# Shaping an antibody against an ELMO domain-containing protein

The target, a flowering-plant ELMO domain-containing protein: MFLCIITESFQRLLNKQDGHRAEWEYPFAVAGINISFMLTQMLDLKAGYPSSLSGICFLQLLEDDEMAFDNLFCVAFQMMDAQWLAKRATYMEFNDVLKSTRMELELELALEGISSVKDLPAYNLLR

The starting antibody Fv: VH: EVQLQESGPSLVKPSQTLSLTCSVTGDSITNGAWNWIRKFPGNKLEYMGYILTETLIYYSPSLKSRISITRDTSKNQHYLQLNSVTSEDTATYYCASGGRLNPMLLLYWGQGTTLTVSS VL: DIVMTQSHKFMSTSVGHRVSITCKASQDVGLFVAWYQQKPGQSPKLLIYWASRRFTGVPDRFTGSGSGTDFTLTISNVQSEDLADYFCQQNRYLPATFGGGTKLEIK

Structure prediction before any mutation:
């Protein structure tokens, strides 16, 4: 499931880059590792009860969906891609875009009316 | 509109257990988080904890050894228990409703009940 | 715990004036700051959440701003009923923590 979702997102990113070789190959691999690390930090998944609001929000989502982390990863990846393109970022701006992606994701998780990852406004980016 | 009302003793002796009740009307306590906050003499607010469900309860670290928050959904009430009180626990105690996924955003507060801990 | 500092414990102003109450977090709390108003003899009421969003029923003369560590509650066209204590609160991390409060007096 997780690999399947990432593979589809990766294929879409590769298709966007067919005319612009190299732009995505290096940032894409680095982005995946950094988004995974970002989510782990943001949600405070290392031990016990989370100490962050986003972690509390995520625990409530996980109660109804065992794939909540995998789905959130895909959403975060697509959010970062969207922000990267919208800002016309260079890879010197990678950490700035990652930080911005984290803040936007934290805000969406805290929205009223969210009961699953599919309710996040950014979930629409997966289509 | 959600309304909250605290009830309990106004005076407790040192080493005793404080027990407070928050009665909620206008919404079910199965919706969102239900919080306790206290305000000390000197105007300082302290967040104490919340209950979302019986398995999703948070206690502030400074109180964790002494505090218990429970609920009774059939009475639409939630409760604060604070063990081994001292004069430093003298404060006005509030219950408050939190948001569904943001338990610490305090949407509506009760009237507050003042507790004095004195021999 | 994240310390929320309101550097002015006491402020005084006049009806019709503008006042700004500041709050500083000891670390980055993003936009997850709320402001509460407590009038004498009353319980606190939520004014602002997510740094700048007004809660239901709050007059538009109350505005919030800031992000990261520095936050401001601005009251324009101050009214006599705005006499209250104002508290900021971060709610990005547990436990939520409050500022020490700013008491606004109206001449």
């Amino acid at each position: 499931m997780f690999l399947c979702i990432i593979t589809e997102s990766f294929q879409r990113l590769l298709n966007k880059q067919d005319g612009h070789r190299a732009e995505w190959e290096y940032p894409f691999a680095v982005a995946g590792i950094n988004i995974s690390f970002m989510l782990t930090q943001m949600l405070d998944l290392k031990a016990g009860y989370p100490s962050s609001l986003s972690g509390i929000c995520f625990l409530q989502l996980l109660e109804d969906d065992e794939m909540a982390f995998d789905n959130l990863f895909c959403v975060a990846f697509q959010m970062m891609d969207a922000q990267w393109l919208a800002k016309r970022a260079t890879y010197m701006e990678f950490n700035d875009v990652l930080k911005s992606t984290r803040m936007e994701l934290e805000l969406e998780l805290a929205l009223e009316g969210i009961s699953s990852v599919k309710d996040l406004p950014a979930y629409n980016l997966l289509r | 509109e959600v309304q909250l009302q605290e009830s309990g003793p106004s005076l407790v002796k040192p080493s005793q257990t404080l027990s407070l009740t928050c009665s909620v009307t206008g919404d079910s306590i199965t919706n969102g988080a239900w919080n306790w906050i206290r305000k000390f003499p000197g105007n300082k607010l302290e967040y104490m904890g919340y209950i979302l469900t019986e398995t999703l309860i948070y206690y502030s670290p400074s109180l964790k050894s002494r505090i218990s928050i429970t609920r009774d959904t059939s009475k639409n009430q939630h409760y604060l228990q604070l063990n081994s009180v001292t004069s430093e626990d003298t404060a006005t105690y509030y219950c408050a409703s939190g948001g569904r996924l943001n338990p610490m955003l305090l949407l509506y507060w009760g009237q507050g009940t003042t507790l004095t801990v004195s021999s | 715990d994240i310390v929320m500092t309101q550097s002015h414990k006491f402020m005084s102003t006049s009806v019709g004036h503008r006042v700004s109450i500041t709050c500083k977090a000891s670390q980055d709390v993003g936009l997850f700051v709320a402001w509460y108003q407590q009038k004498p003899g009353q319980s606190p009421k939520l004014l602002i959440y997510w740094a700048s969003r007004r809660f239901t029923g709050v007059p538009d003369r109350f505005t919030g701003s800031g992000s990261g560590t520095d936050f401001t509650l601005t009251i324009s066209n101050v009214q006599s009923e705005d006499l209250a204590d104002y508290f900021c609160q971060q709610n990005r991390y547990l436990p939520a923590t409050f500022g020490g409060g700013t008491k606004l007096e109206i001449k």

The site spans helical target residues within Leu53–Glu63 and Lys99–Ala110, plus the loops at Tyr49–Ser52 and Leu111–Ile114. Antibody residues are marked HC (heavy chain) or LC (light chain), and unmarked residues are the target's. Numbering is sequential along each chain.

Every structure and binding outcome here is computed, not measured. Each design is compared with the reference, the best design so far.

## Design 1

Does swapping HC proline 103 to glutamate weaken the hold on the target? Yes, the predicted hold is far weaker. The proline, in CDR-H3, rests against Ile56, while the variant finds no reliable pose. A charge probably suits this hydrophobic spot poorly.

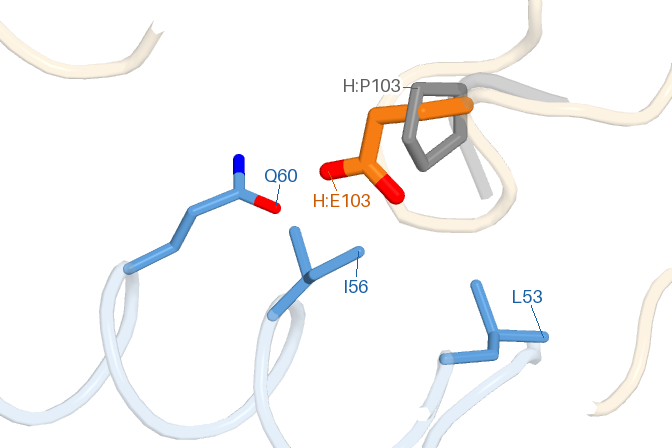
HC proline 103 to glutamate near Leu53, Ile56 and Gln60, with the old side chain gray, the new one orange and target residues blue. The close-ups each come from a single predicted structure, whose polar contacts are dashed; only those that persist from model to model count as bonds in the text.

## Design 2

Would HC isoleucine 57 to leucine, with LC leucine 31 to tryptophan, leave binding unaffected? No, predicted binding drops. HC Ile57 only grazes Tyr49, while LC Leu31 lies against Leu107. The variant has no dependable pose. Tryptophan may be too bulky, but either swap could be responsible.

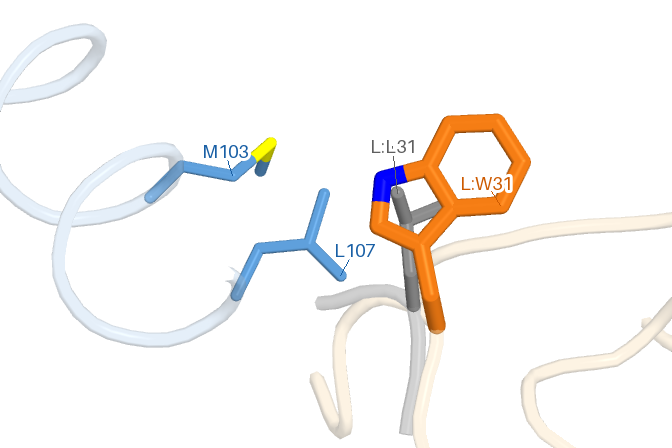
LC leucine 31 to tryptophan near Met103 and Leu107.

## Design 3

Do HC leucine 56 to isoleucine and HC isoleucine 57 to glutamine damage binding? They don't; modeled binding is stable. In CDR-H2, HC Ile56 settles against Tyr49, which the leucine only brushed, while HC Gln57 makes no lasting contact. HC Tyr50 trades packing on Ile56 for Tyr49. The reference stays.

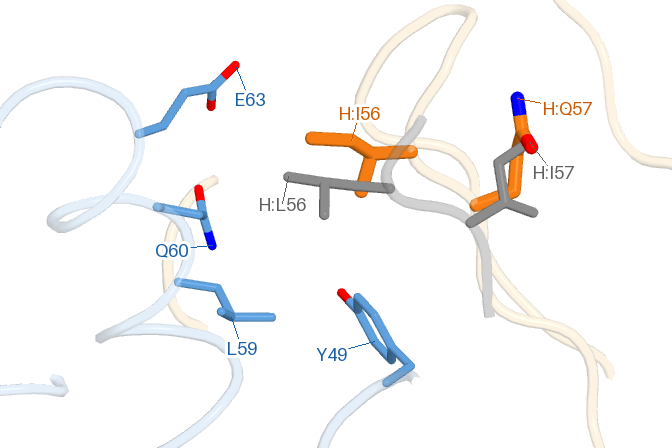
HC leucine 56 to isoleucine and isoleucine 57 to glutamine near Tyr49, Leu59, Gln60 and Glu63.

## Design 4

Does the HC asparagine 102 to threonine variant outperform the reference? No, it is predicted to underperform badly. The asparagine sits against Leu53, and with threonine no convincing pose emerges. The contacts do not explain so large an effect.

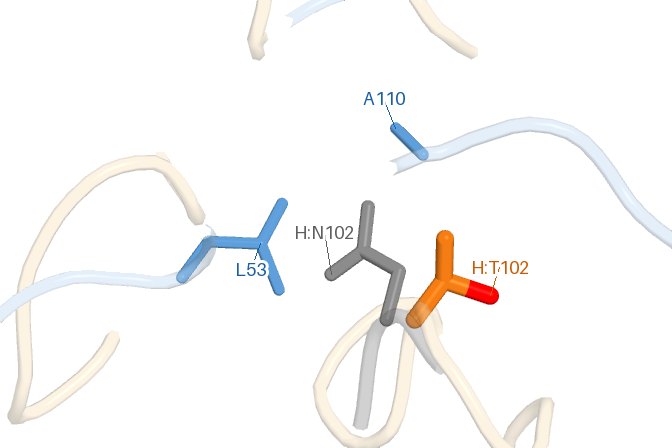
HC asparagine 102 to threonine near Leu53 and Ala110.

## Design 5

Would HC threonine 55 to arginine, with HC proline 103 to valine, mature affinity? Yes, predicted affinity improves, and this becomes the reference. The threonine hardly reaches Glu63, but the longer, positive arginine forms a salt bridge with it. Valine keeps the nonpolar contact with Ile56, though HC Tyr50 loses its own. The bridge may help, but neither swap is tested alone.

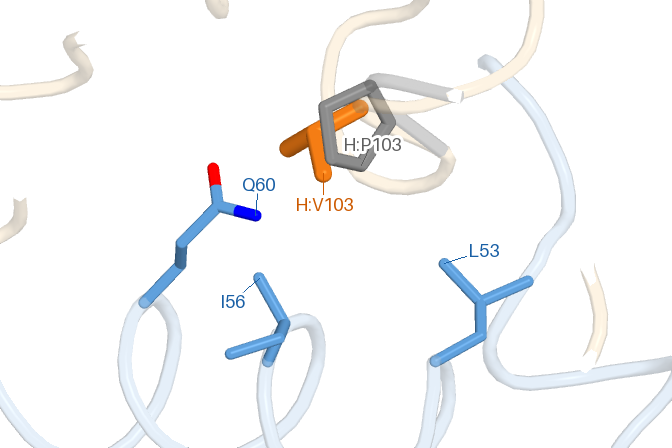
HC proline 103 to valine near Leu53, Ile56 and Gln60.

## Design 6

Does LC phenylalanine 32 to arginine loosen the antibody's hold? Yes, the predicted hold weakens sharply, with no trustworthy pose. The CDR-L1 ring lies across Leu53, Glu106 and Leu107. Arginine could in principle pair with Glu106, but the two leucines probably need a nonpolar partner.

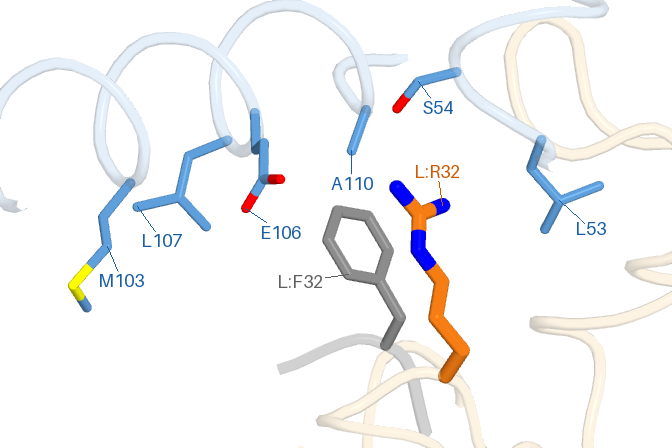
LC phenylalanine 32 to arginine near Leu53, Met103, Glu106 and Leu107.

## Design 7

Is binding unaffected by HC leucine 101 to isoleucine plus HC valine 103 to proline? Yes, essentially, as modeled. HC Leu101 contacts Cys57, Gln60, Leu61 and Ile114, whereas isoleucine leans on Ala110 instead. Proline meets Ile56 as valine does, suggesting that either fits. Neither swap is kept.

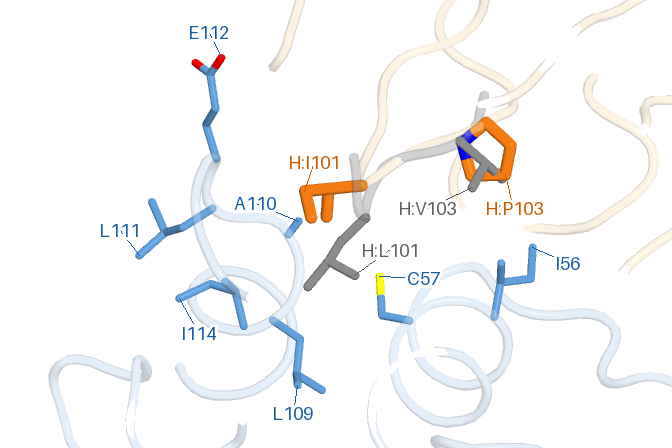
HC leucine 101 to isoleucine and valine 103 to proline near Ile56, Cys57, Ala110 and Ile114.

## Design 8

Does HC leucine 56 to serine harm binding? It doesn't; predicted binding holds steady. Serine replaces glancing contacts with a hydrogen bond to Tyr49. LC Tyr93 gains one to Arg102, while HC Leu101 loses Cys57. These changes may offset each other, and the reference stays.

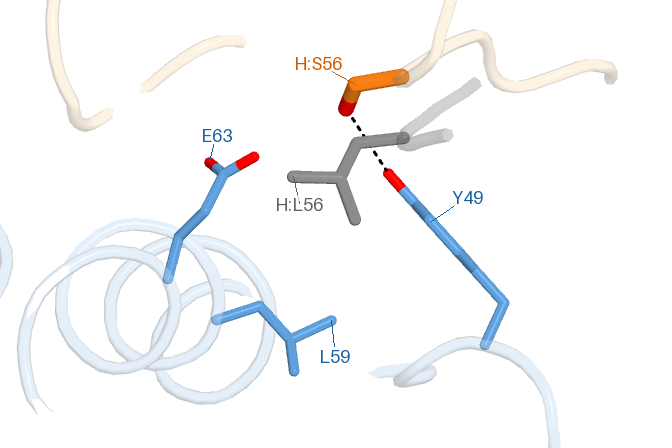
HC leucine 56 to serine near Tyr49, Leu59 and Glu63.

## Design 9

Does HC asparagine 102 to threonine, with LC asparagine 91 to aspartate, beat the reference? It does in the prediction, and both swaps carry forward. HC Thr102 leaves Leu53 and skims Ala110, while LC 91 remains at the fringe of Leu53. HC Val103 now packs against Leu53 and HC Tyr50 regains Ile56, but HC Leu101 lets go of Cys57, Gln60 and Ile114.

The same threonine fares badly in design 4, so its effect seems to depend on LC Asp91, the swaps from design 5, or both.

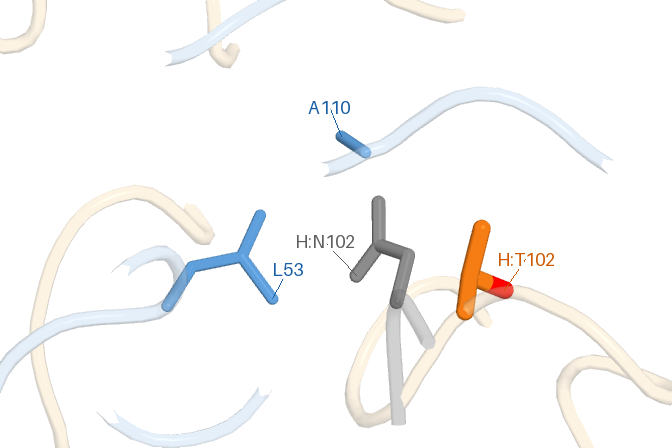
HC asparagine 102 to threonine near Leu53 and Ala110.

## Design 10

Is LC arginine 92 to valine an affinity-maturing swap? No, predicted affinity erodes severely, and the pose becomes uncertain. This CDR-L3 arginine forms a salt bridge with Glu106 and a backbone hydrogen bond with Leu53. Valine cannot make the bridge, which apparently outweighs any repulsion from nearby Arg102.

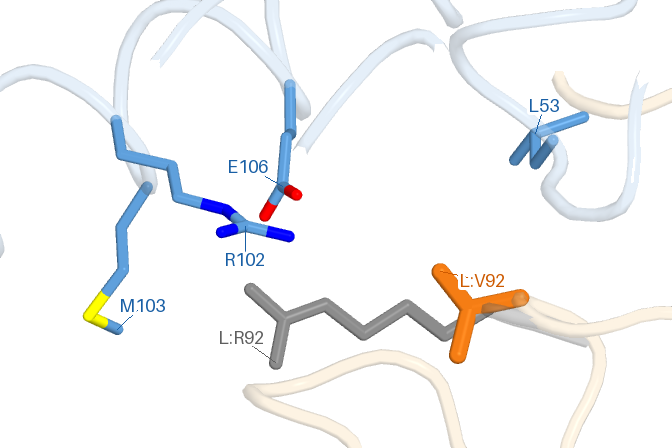
LC arginine 92 to valine near Leu53, Arg102, Met103 and Glu106.

## Design 11

Do HC leucine 56 to serine and LC aspartate 28 to serine reduce the hold? Yes, greatly in the model, which yields no credible pose. HC Leu56 makes only light contacts, but LC Asp28 has a salt bridge with Lys99. Since HC Ser56 is tolerated in design 8, albeit on an earlier reference, the lost charge is the likelier cause.

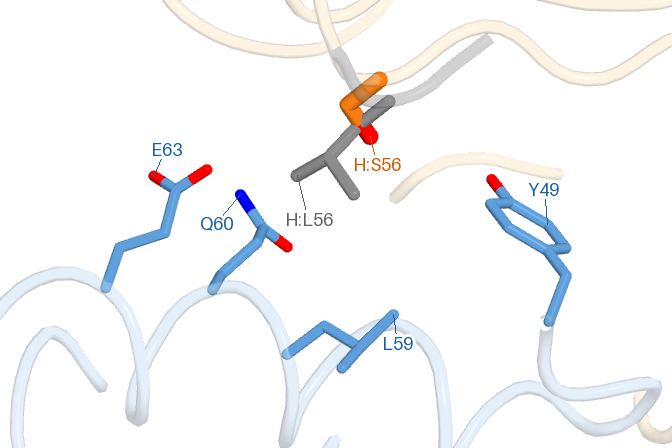
HC leucine 56 to serine, laid onto the reference's pose, near Tyr49, Leu59, Gln60 and Glu63.

## Design 12

Would HC leucine 52 to isoleucine and LC aspartate 28 to tyrosine leave binding unchanged? No, it is expected to drop. Isoleucine preserves the contact with Gln60, but tyrosine gives up the salt bridge and merely brushes Lys99 and Met103. HC Tyr50 also loses Ile56. This again points to the aspartate, without isolating it.

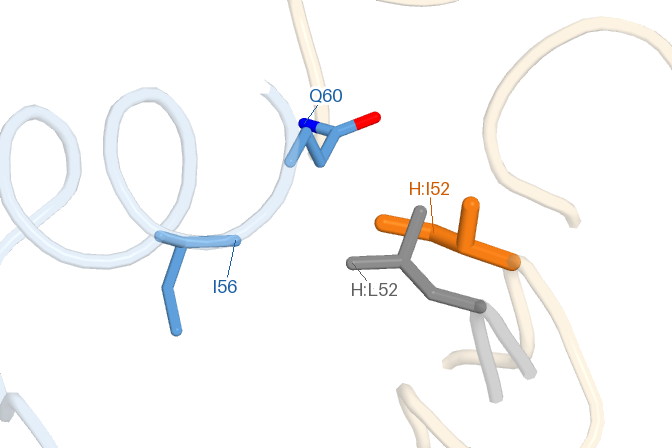
HC leucine 52 to isoleucine near Ile56 and Gln60.

## Design 13

Does HC threonine 102 to tyrosine damage binding? It does; predicted binding suffers heavily. Threonine only just reaches Ala110, yet tyrosine leaves no reliable pose. There may be too little room for a ring.

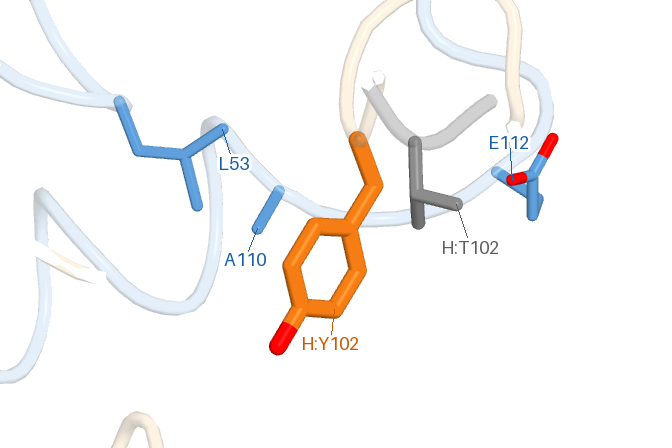
HC threonine 102 to tyrosine near Leu53, Ala110 and Glu112.

## Design 14

Does LC leucine 31 to phenylalanine outperform the reference? No, it falls far behind in the prediction, without a convincing pose. The leucine lightly touches Met103 and Leu107. Together with design 2, this suggests that aromatic bulk fits poorly beside that helix.

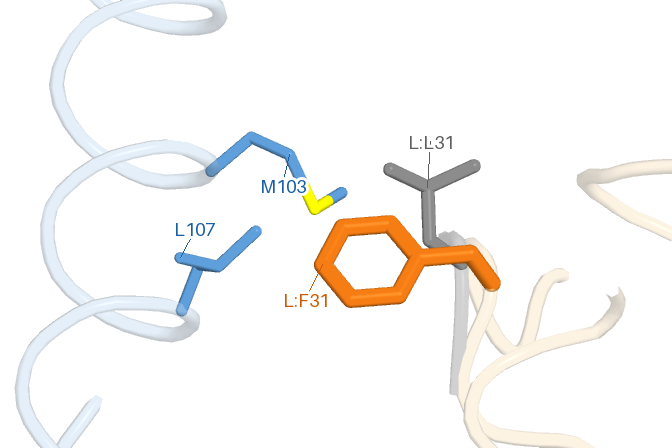
LC leucine 31 to phenylalanine near Met103 and Leu107.

## Design 15

Would LC tryptophan 50 to tyrosine mature affinity? No, predicted affinity falls steeply, and no dependable pose remains. The CDR-L2 tryptophan covers Leu107, Ala110 and Leu111. A smaller, more polar ring probably cannot span this hydrophobic patch.

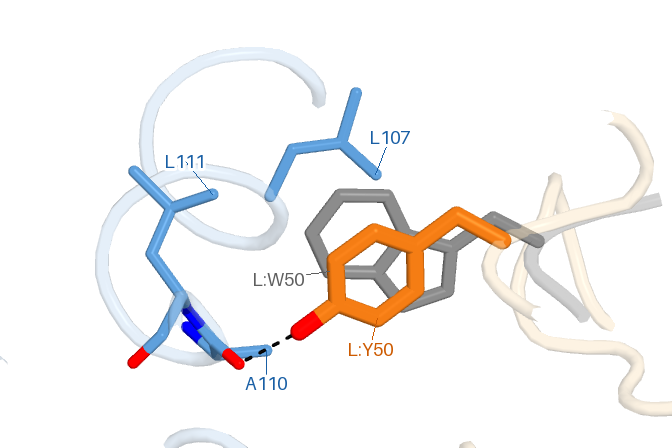
LC tryptophan 50 to tyrosine near Leu107, Ala110 and Leu111.

## Design 16

Does HC leucine 101 to arginine weaken the hold? No, the predicted hold becomes much firmer, and the swap is kept. Leucine by now only grazes Leu111 and Glu112. Arginine packs against both, along with Cys57, Leu61, Ala110 and Ile114, and hydrogen-bonds to the backbones of Cys57 and Leu109.

Backbone hydrogen bonds also link HC Arg100, Arg101 and Thr102 to Glu112, and HC Arg100 to Gln60. Arginine's long stem and hydrogen-donating tip probably reach what leucine and isoleucine cannot, anchoring the loop.

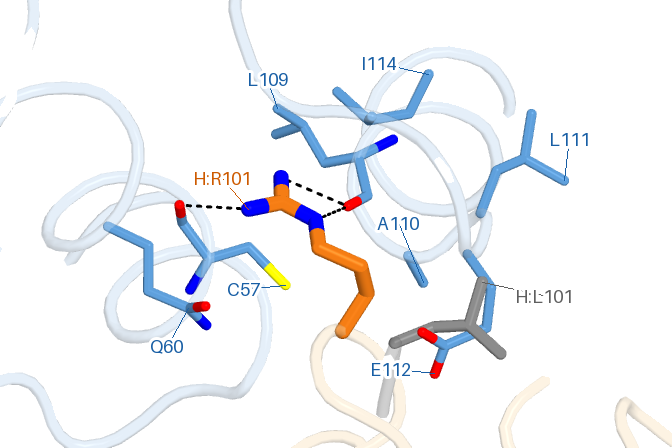
HC leucine 101 to arginine near Cys57, Leu109, Ala110, Leu111, Glu112 and Ile114.

## What this target wants

Design 16 is the best overall: VH: EVQLQESGPSLVKPSQTLSLTCSVTGDSITNGAWNWIRKFPGNKLEYMGYILTERLIYYSPSLKSRISITRDTSKNQHYLQLNSVTSEDTATYYCASGGRRTVMLLLYWGQGTTLTVSS VL: DIVMTQSHKFMSTSVGHRVSITCKASQDVGLFVAWYQQKPGQSPKLLIYWASRRFTGVPDRFTGSGSGTDFTLTISNVQSEDLADYFCQQDRYLPATFGGGTKLEIK

It carries HC Arg55, Arg101, Thr102 and Val103, plus LC Asp91. It is predicted to bind far better than the start, with a confidently modeled interface.

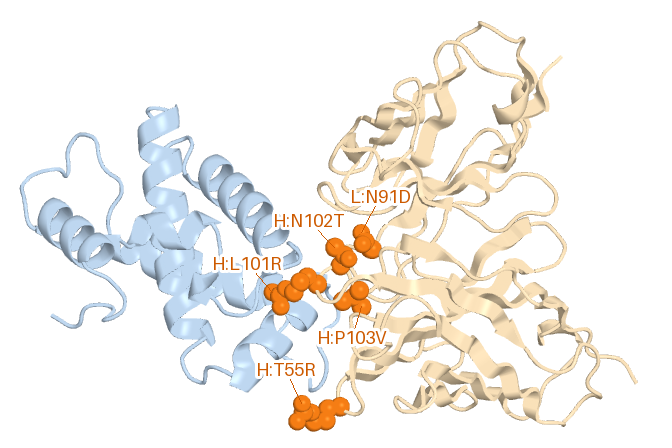
The final complex, with the target pale blue, the antibody pale orange and side chains that differ from the start as orange spheres.

The predictions favor arginine at HC 101, reaching the backbones of Cys57 and Leu109, followed by compact residues at HC 102 and 103, the latter nonpolar. They favor keeping LC Phe32 and Trp50 over the hydrophobic surface around Leu53, Leu107 and Leu111, with leucine at LC 31. Opposite charges appear to secure the edge: LC Arg92 with Glu106 and, less certainly, LC Asp28 with Lys99.

HC 56 and 57 look more tolerant. The value of HC Arg55 is unresolved, as its salt bridge is not among the final contacts. HC Tyr50, HC Tyr58 and LC Leu94 hold the Tyr49–Ile56 stretch but are never varied.

The predictions argue against glutamate at HC 103, arginine at LC 32, aromatic rings at LC 31 or HC 102, a smaller ring at LC 50, and removing either light-chain salt bridge.